# Mutating an antibody Fv against a HicB-like antitoxin

The target was the HicB-like antitoxin of toxin-antitoxin system domain-containing protein, from the Terrabacteria group.

Target sequence: MRRFAVVLTPDLQDGGYVVTVPSLPGCVTEGDTVEEALANAKDAIALYLQYLNDKGEVPPLDPQSIVATVEVD

Starting Fv, numbered sequentially along each chain: VH: DVQLQESGPGLVKPSQSLSLTCTVTGYSITSYFLPNWIRQFPGNKLEWMGYISYFGRTFYNPSLKSRISITRDTSKNQFFLQLNSVTTEDTATYYCAIQPFYPSYWGQGTLVTVSA VL: DIVLTQSPTIMSVSPGEKVTLTCSASSSISTSDLYWYQQKPGSSPKVWIYSTSNLTSGVPARFSGSGSGTSYSLTISSMEAEDAASYFCLQFSGMFDTFGGGTKLELK

Predicted structure:
């Protein structure tokens, strides 16, 4: 089982979230809720990795990225 | 082995709609790729127009959002651009592309001239 | 809305010289969202560098990319004739994508 860090960004114009995957260039999906966006991200990543496998490419490994927020004044 | 080919009219009159087809071979557009339309103006400037996601949600350049439509026909492995109410400022070379990602696949581009 | 500014618009460089092309963003962007494209006359653009610093397969090792926040660059350690082309930066966030205006790199 492989793990991939994802970043969810609210779509303030159309609602919901856009999901990006920092370790997989161009891997993008969306969902109306956080839960749906994460489920769709799992599917999008699986399809992305399948494409790389079908082409004989070695997928990048997720370096166990940390995503955090900090407060500023 | 993945190839994209733009097709459609090379000349469109002002106030009409521009319609282009991108035909994809060597790859199913139901797999994970993001079909995009990009145009390049005289003078070399590139403009991203929009893309359609794997799940069919569209994302458009805000400057075009009122007059652009991107659609697809997965049974024909094609996706489409419609740009309404064109003016001479829409004269450009139009590319279909599967980007941004590695690897990147672009069509050869098709010149569309908007002129009376 | 993010605006990407590339300067200068045209740069002439002698063979063997170091080249630095810049791309400035109007607000901070993630390093994973910044791409560089190379385009030669008569051809479509090609992804040259992805996620700020990663070279696309087949790109010569003399190319490198760097940057963070609002400031990004593409560097050629030693200019070769085949490097003469137009270079564009692109920001891709999954919702709104923007190309820079491009820099035409010419061999002196």
């Amino acid at each position: 089982m492989r793990r991939f860090a994802v970043v969810l960004t609210p779509d303030l114009q159309d609602g919901g979230y856009v999901v990006t995957v920092p370790s997989l260039p161009g891997c993008v999906t969306e969902g109306d809720t956080v839960e749906e966006a994460l489920a769709n991200a799992k599917d999008a990543i699986a399809l992305y990795l399948q494409y790389l496998n079908d082409k004989g490419e070695v997928p990048p490994l997720d370096p166990q990225s940390i995503v955090a927020t900090v407060e500023v004044d | 082995d993945v190839q994209l080919q733009e097709s459609g009219p090379g000349l469109v009159k002002p106030s009409q709609s521009l319609s282009l087809t991108c035909t994809v071979t060597g790859y199913s557009i139901t797999s994970y790729f993001l079909p995009n339309w990009i145009r390049q103006f005289p003078g070399n400037k590139l403009e991203w127009m929009g893309y359609i996601s794997y799940f069919g949600r569209t994302f458009y350049n805000p400057s075009l959002k009122s007059r652009i439509s991107i659609t697809r026909d997965t049974s024909k492995n094609q996706f489409f651009l419609q740009l309404n109410s064109v003016t001479t400022e829409d004269t450009a070379t139009y590319y279909c592309a599967i980007q941004p990602f590695y690897p990147s696949y672009w069509g050869q581009g098709t010149l569309v001239t908007v002129s009376a | 809305d993010i605006v990407l500014t590339q300067s200068p618009t045209i740069m002439s460089v002698s063979p063997g010289e170091k080249v630095t092309l810049t791309c400035s963003a109007s607000s901070s962007i993630s390093t994973s969202d910044l791409y560089w494209y190379q385009q030669k006359p008569g051809s479509s653009p090609k992804v040259w560098i992805y996620s700020t610093s990663n070279l696309t397969s087949g790109v010569p090792a003399r190319f490198s990319g760097s940057g963070s926040g609002t400031s990004y660059s593409l560097t050629i350690s030693s200019m070769e004739a085949e490097d003469a082309a137009s270079y564009f930066c692109l920001q891709f966030s999954g919702m709104f994508d923007t190309f820079g205006g491009g820099t035409k790199l010419e061999l002196k």

All structures and binding outcomes here were predicted by computation, and none was measured experimentally.

## Phenylalanines facing target Y51, V28 and E30

Trial 1 combined heavy-chain F33W with light-chain F92M. The original rings rested against target Y51 and V28, respectively. Predicted binding was reduced, so the starting design remained the incumbent, the best design so far. The variant could not be placed reliably on the target, which left the cause unclear.

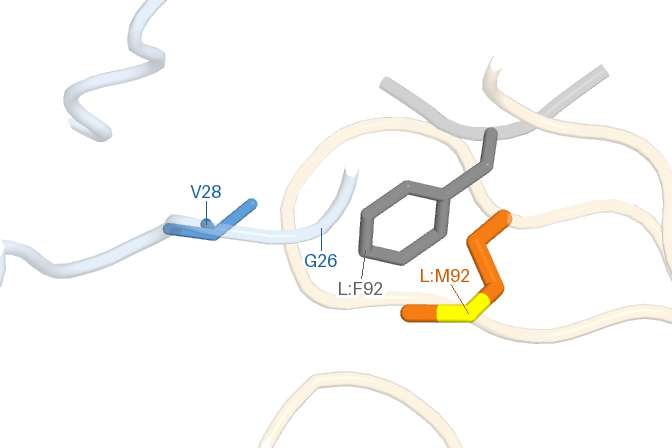
Light-chain F92M near target G26 and V28, with the old side chain gray, the new one orange and target residues blue. Only one of the repeated predictions is pictured each time, with dashes for its possible hydrogen bonds; the text goes by what most predictions agree on, which may be fewer bonds.

Trial 2 made heavy-chain G26L and F55V. The glycine had grazed target K55, while the phenylalanine lay against target E30 and N40. Predicted binding was essentially unchanged, and the incumbent stayed. The leucine found no steady partner and the valine kept only E30, suggesting that position 55 did not require an aromatic ring.

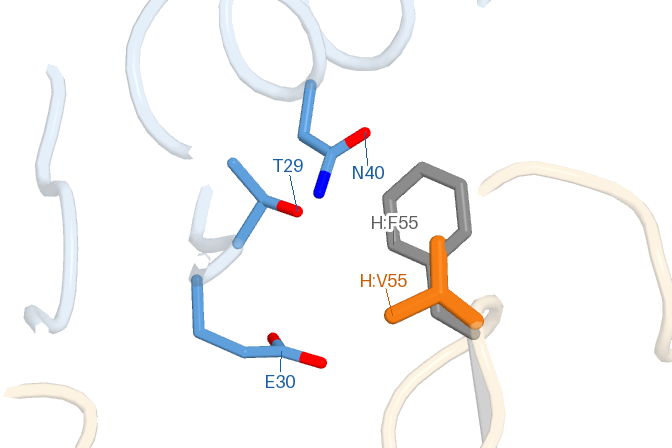
Heavy-chain F55V beside target T29, E30 and N40.

## CDR-H3 and the light-chain loops

Trial 3 introduced heavy-chain S31R, Y102L and P103D with light-chain S32N. Heavy-chain S31 had no steady contact, Y102 brushed target P25, Y48 and E57, and P103 skimmed target Y51. Light-chain S32 only just reached target P22. The variant scored above the incumbent, and all four mutations were carried forward.

Heavy-chain R31 formed a salt bridge with target D54, L102 packed against target P25, and D103 both hydrogen-bonded to and lay against target Y51. Light-chain N32 hydrogen-bonded to the backbone of target P22. Elsewhere in the heavy chain, F101 gained packing with target C27, while Y32 lost target C27 and A44, and L34 lost its packing with target V28. Turning glancing contacts into chemically matched ones probably helped, though no single mutation could be credited.

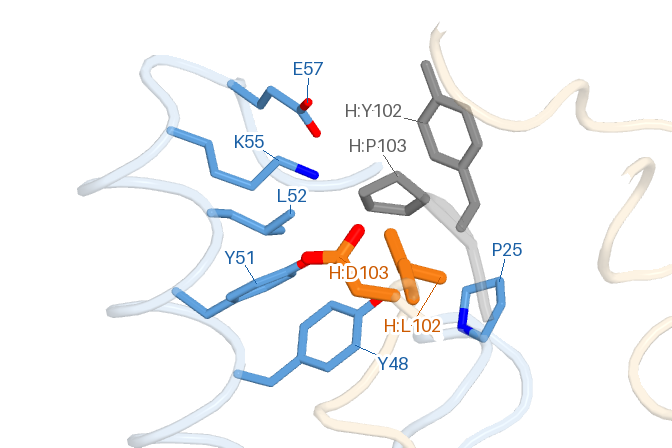
Heavy-chain Y102L and P103D with nearby target residues, including P25, Y48, Y51 and K55.

Trial 4 paired heavy-chain G56Q, at a site without steady contact, with heavy-chain P100G, where proline lightly touched target Y51. The result was expected to be a weaker binder and was dropped. No dependable pose emerged to explain it, although removing a proline or a glycine can change the backbone shapes a loop prefers.

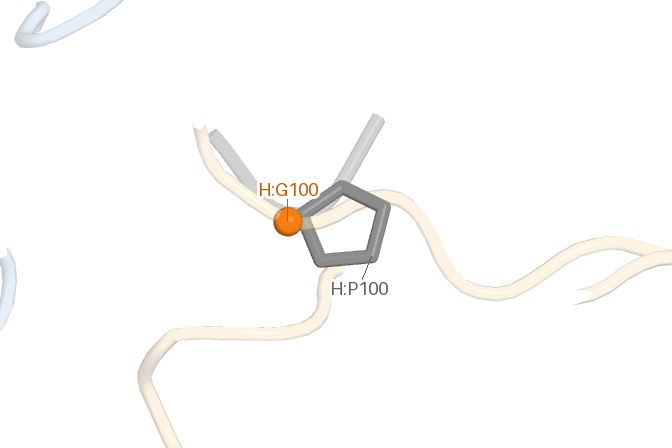
Heavy-chain P100G, with no target residue close enough to draw.

Trial 5 made heavy-chain F59Q, L102W and D103G, plus light-chain G94A. F59 had packed against target V18 and E30, L102 and D103 held target P25 and Y51, and G94 grazed target V18 and V28. Predicted binding was greatly reduced. The new arrangement was too uncertain to read, but glycine could not have supplied the aspartate's side-chain hydrogen bond, and tryptophan may have been too bulky.

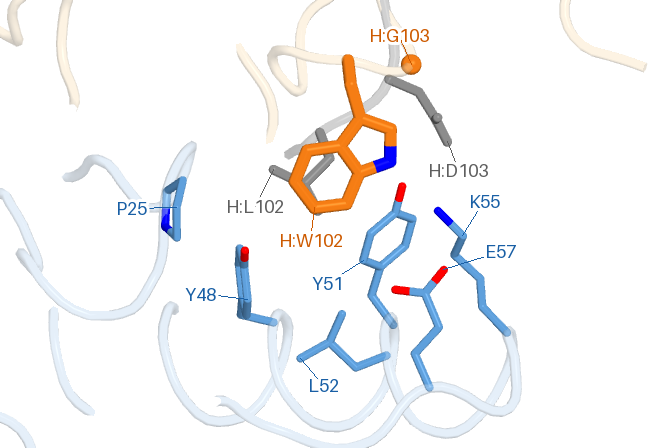
Heavy-chain L102W and D103G, laid onto the incumbent's pose near target P25, Y48, Y51 and K55.

Trial 6 combined heavy-chain P100R and D103K with light-chain S93R and G94R. D103 had bonded to target Y51, whereas the others made only faint contacts: P100 with target Y51, S93 with target V18 and T20, and G94 with target V18 and V28. This design scored far below the incumbent. It had no trustworthy pose, but four new positive charges near uncharged target residues plausibly suited the surface poorly.

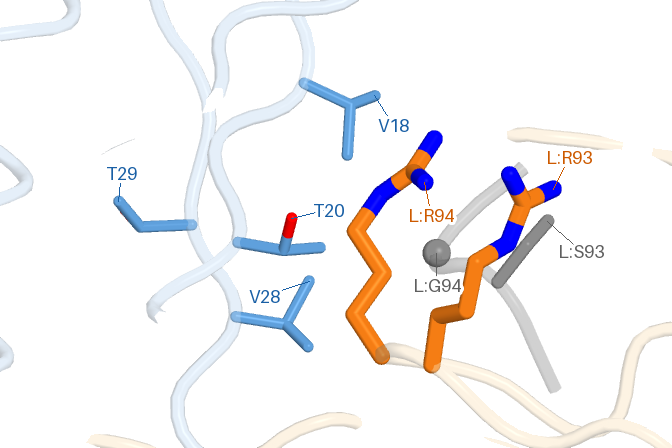
Light-chain S93R and G94R, laid onto the incumbent's pose by target V18, T20, V28 and T29.

## CDR-H2 at target D11 and E30

Trial 7 made heavy-chain F55L and R57K. F55 had covered target T29, E30 and N40. R57 formed salt bridges with target D11 and D32, hydrogen-bonded to the target G15 backbone and leaned on E30. Predicted binding was improved, and this variant became the incumbent.

The leucine kept target E30 and N40, and the lysine kept all the arginine's partners except D32. Neighboring heavy-chain Y54 left target L47 to pack against and hydrogen-bond with target T29. A smaller residue at 55 may have made room for that exchange while lysine preserved the charge, though the two effects were not separated.

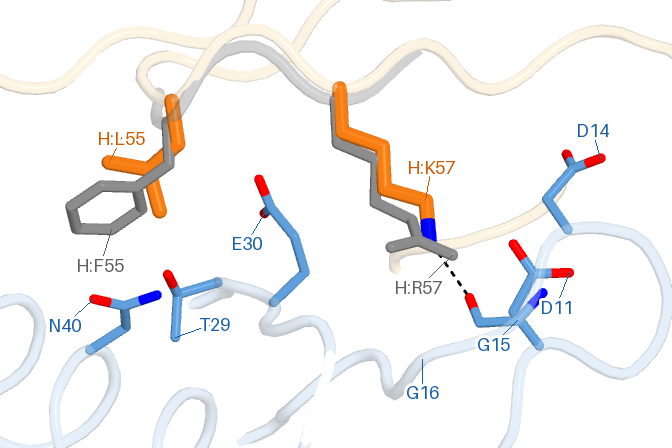
Heavy-chain F55L and R57K among target residues including D11, G15, T29, E30 and N40.

## CDR-H1 along the target V28 backbone

Trial 8 tested heavy-chain Y32I and D103E. Y32 had hydrogen-bonded to the backbone of target V28, while D103 engaged target Y51 and formed a salt bridge with target K55. The pair scored below the incumbent.

The isoleucine nestled against target A44, L47 and Y48, the glutamate kept both polar interactions but not the packing, and heavy-chain F33 gained target Y51. However, the backbone bond disappeared, heavy-chain F101 lost target L47 and Y48, and heavy-chain L102 lost target P25. The new hydrophobic contacts seemed to come at the expense of existing ones.

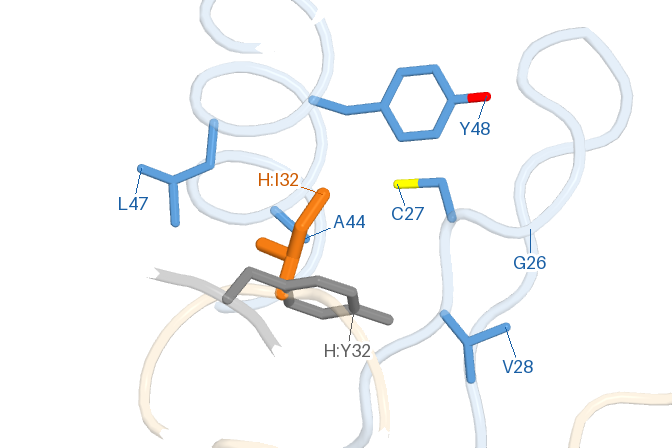
Heavy-chain Y32I with target G26, C27, V28, A44, L47 and Y48.

In trial 9, heavy-chain Y32G and light-chain N32D replaced residues bonded to the target backbone at V28 and P22, respectively. The variant was expected to be a much weaker binder. Its position on the target was unresolved. Both bonds may have been lost, since glycine has no side chain and a charged aspartate side chain cannot donate a hydrogen bond.

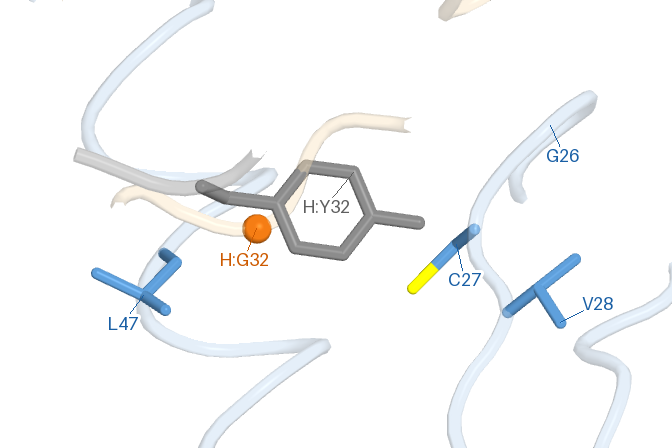
Heavy-chain Y32G near target G26, C27, V28 and L47.

Trial 10 joined heavy-chain Y32H, at the same backbone bond, with light-chain Y50W, where tyrosine skimmed target P25. Predicted binding was reduced. The tryptophan settled against P25, but the histidine made no steady contact, and heavy-chain Y54 stopped packing against target T29. Histidine was perhaps too short to reach where the tyrosine hydroxyl had.

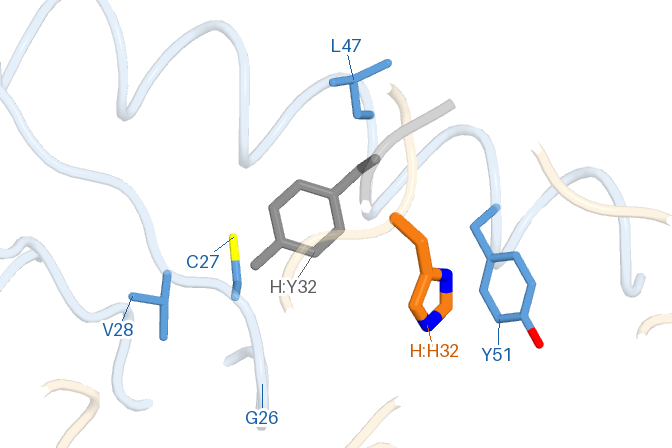
Heavy-chain Y32H near target G26, C27, V28, L47 and Y51.

## CDR-H2 around target T29 and E30

Trial 11 tried light-chain Y50W again beside target P25, now with heavy-chain Y54F. Y54 had both packed against and hydrogen-bonded to target T29. The design scored below the incumbent. Tryptophan again met P25, and phenylalanine kept the packing without the bond. The missing hydroxyl was a likely cost, although Y50W could have contributed to both this setback and the previous one.

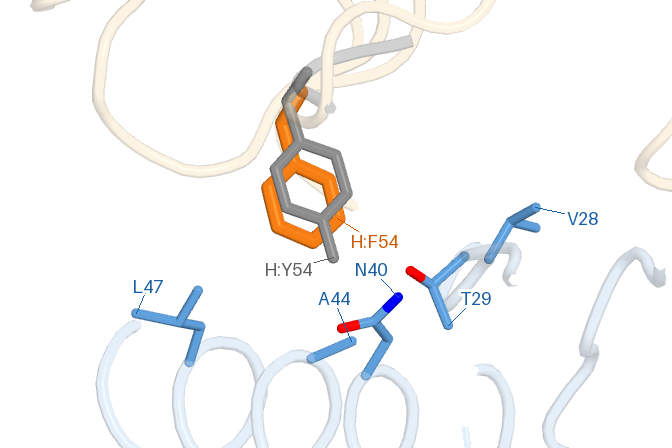
Heavy-chain Y54F with target V28, T29, N40, A44 and L47.

Trial 12 made heavy-chain Y54H, opposite target T29, and heavy-chain F59Y, where the ring lay on target V18 and E30. A weaker binder was predicted. Histidine kept the hydrogen bond without the packing, and the new tyrosine kept only V18, though heavy-chain Y32 gained target A44 and L47. Together with trial 11, this suggested that position 54 benefited from making both kinds of contact.

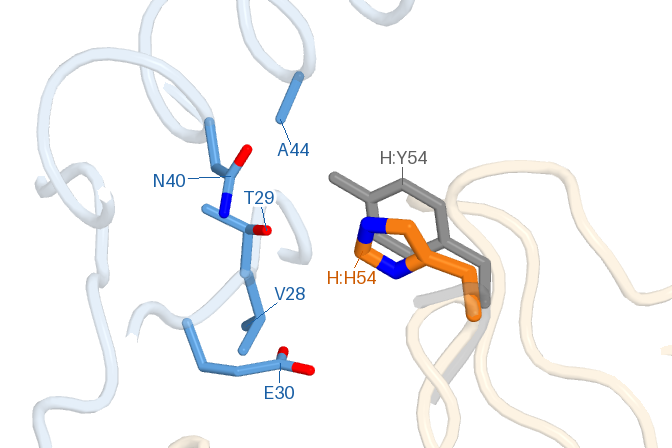
Heavy-chain Y54H with target V28, T29, E30, N40 and A44.

Trial 13 combined heavy-chain Y54F and L102T with light-chain S51D and F92L. In that order, the old residues had engaged target T29, packed against P25, grazed P25 and packed against V28. Predicted binding was sharply reduced. None of the replacements made more than a glancing contact, and heavy-chain D103 lost its packing with target Y51. Heavy-chain Y32 gained target C27, A44 and L47, apparently too little to offset such widespread losses.

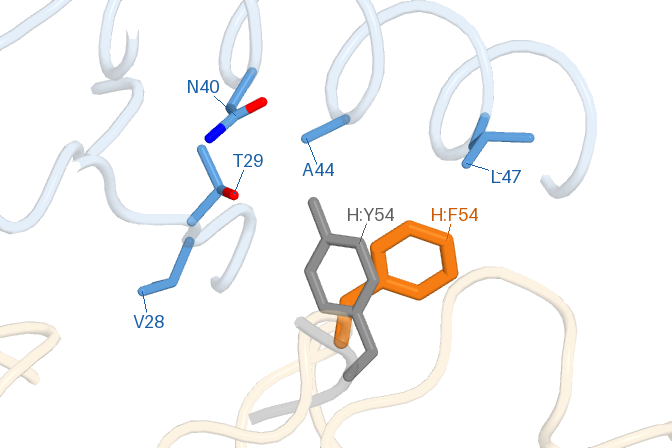
Heavy-chain Y54F shown among target V28, T29, N40, A44 and L47.

Trial 14 paired heavy-chain Y54V, again opposite target T29, with heavy-chain F101Y. F101 had sat among target C27, L47, Y48 and Y51. The variant scored far below the incumbent. Valine merely brushed target L47, the new tyrosine kept only Y51, and heavy-chain L102 lost target P25, while heavy-chain Y32 took over C27, L47 and Y48. Besides the loss of T29, a hydroxyl may have been unwelcome in that largely nonpolar patch.

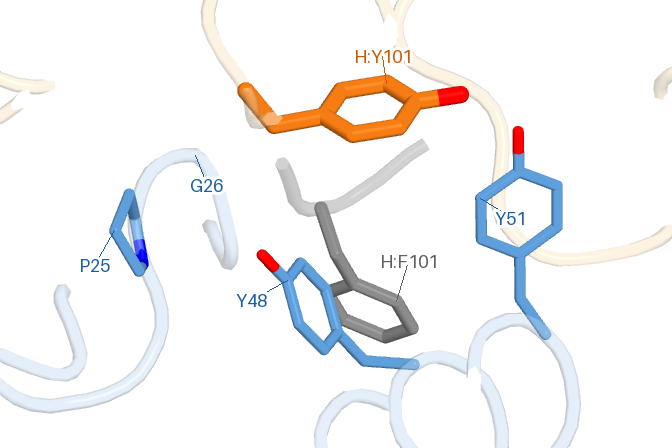
Heavy-chain F101Y near target P25, G26, Y48 and Y51, with the incumbent laid onto the variant's pose.

Trial 15 made heavy-chain L55K and light-chain F92Y. The leucine had rested on target E30 and N40, and the phenylalanine on target V28. This was expected to be a far weaker binder. The tyrosine kept V28, but lysine traded the leucine's packing for a salt bridge with target E36, and heavy-chain Y54 lost its packing with target T29. The charge pair probably failed to repay those losses, though the added hydroxyl might also have cost something.

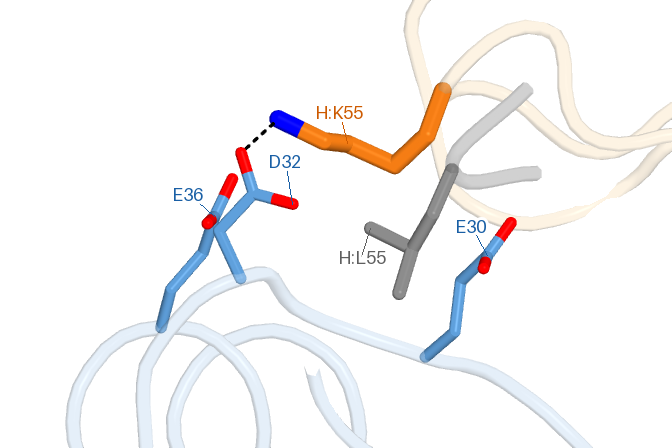
Heavy-chain L55K near target E30, D32 and E36, with the incumbent laid onto the variant's pose.

## Residues bordering target Y51 and V28

Trial 16 introduced heavy-chain P100Y and light-chain D33E. The proline had only skimmed target Y51, and the aspartate had no steady partner. The variant scored above the incumbent and replaced it. Heavy-chain Y100 packed against target Y51, while light-chain E33 still made no steady contact. The added aromatic packing was the likelier explanation, although an indirect effect of the glutamate was not excluded.

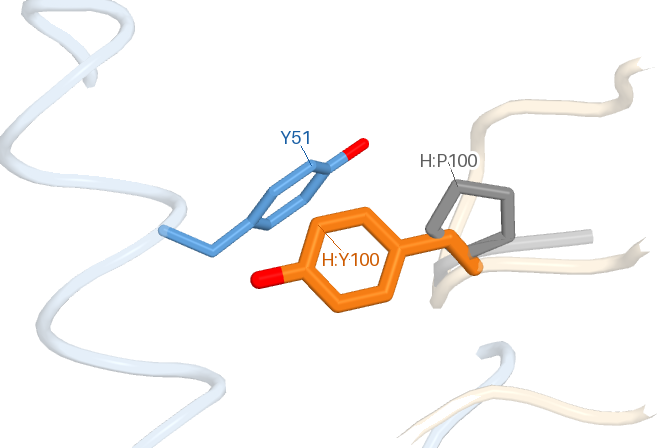
Heavy-chain P100Y beside target Y51.

Trial 17 made heavy-chain L34Y and F59R. L34 had lightly touched target V28, and F59 lay against target V18. Predicted binding was reduced, so the incumbent stayed. The tyrosine packed against target V28 and E30 and hydrogen-bonded to E30, but the arginine found no steady partner. Heavy-chain K57 switched from target D11 to D32, and heavy-chain Y32 gained target L47. Heavy-chain Y54 and L55 lost packing with target T29 and N40, so disruption across CDR-H2 may have outweighed the gains.

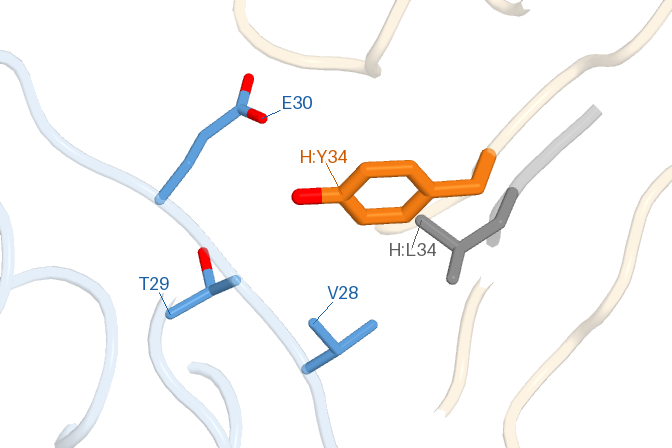
Heavy-chain L34Y with target V28, T29 and E30.

## The whole interface

The best design came from trial 16. It carried heavy-chain S31R, F55L, R57K, P100Y, Y102L and P103D, with light-chain S32N and D33E. It was expected to be a much stronger binder than the start, and its interface was predicted with moderate confidence.

Final Fv: VH: DVQLQESGPGLVKPSQSLSLTCTVTGYSITRYFLPNWIRQFPGNKLEWMGYISYLGKTFYNPSLKSRISITRDTSKNQFFLQLNSVTTEDTATYYCAIQYFLDSYWGQGTLVTVSA VL: DIVLTQSPTIMSVSPGEKVTLTCSASSSISTNELYWYQQKPGSSPKVWIYSTSNLTSGVPARFSGSGSGTSYSLTISSMEAEDAASYFCLQFSGMFDTFGGGTKLELK

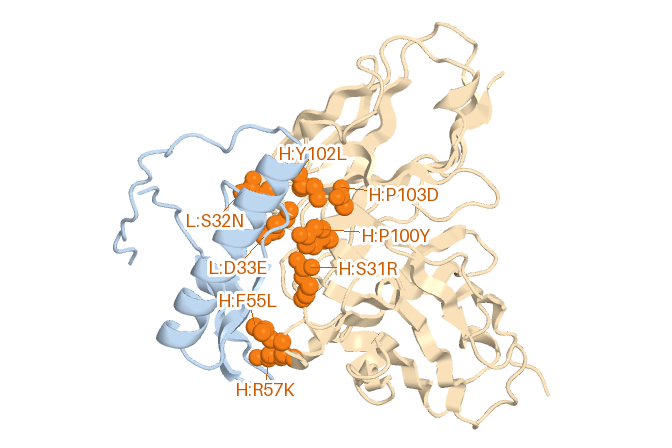
The whole final complex, with the target pale blue, the binder pale orange and side chains that differ from the start as orange spheres.

Because every trial changed several residues, the preferences at single positions remained inferences. Around target Y51, the predictions favored aromatic rings at heavy-chain 100 and 101, the latter also reaching target C27, L47 and Y48, and a hydrogen-bonding aspartate at heavy-chain 103. They favored leucine at heavy-chain 102 against target P25, and side chains able to bond to the target backbone: tyrosine at heavy-chain 32 and asparagine at light-chain 32.

Along the target's strands, the favored heavy-chain residues were tyrosine at 54 for target T29, a medium-sized nonpolar residue at 55 for target E30 and N40, a positive charge at 57 for target D11, and phenylalanine at 59 for target V18. Light-chain F92 covered target V28. Heavy-chain S53 and K65 and light-chain M95 also made contacts but were never varied.

The predictions argued against cutting contact residues down to glycine, clustering positive charges over uncharged surface, and gaining a new contact by displacing established ones.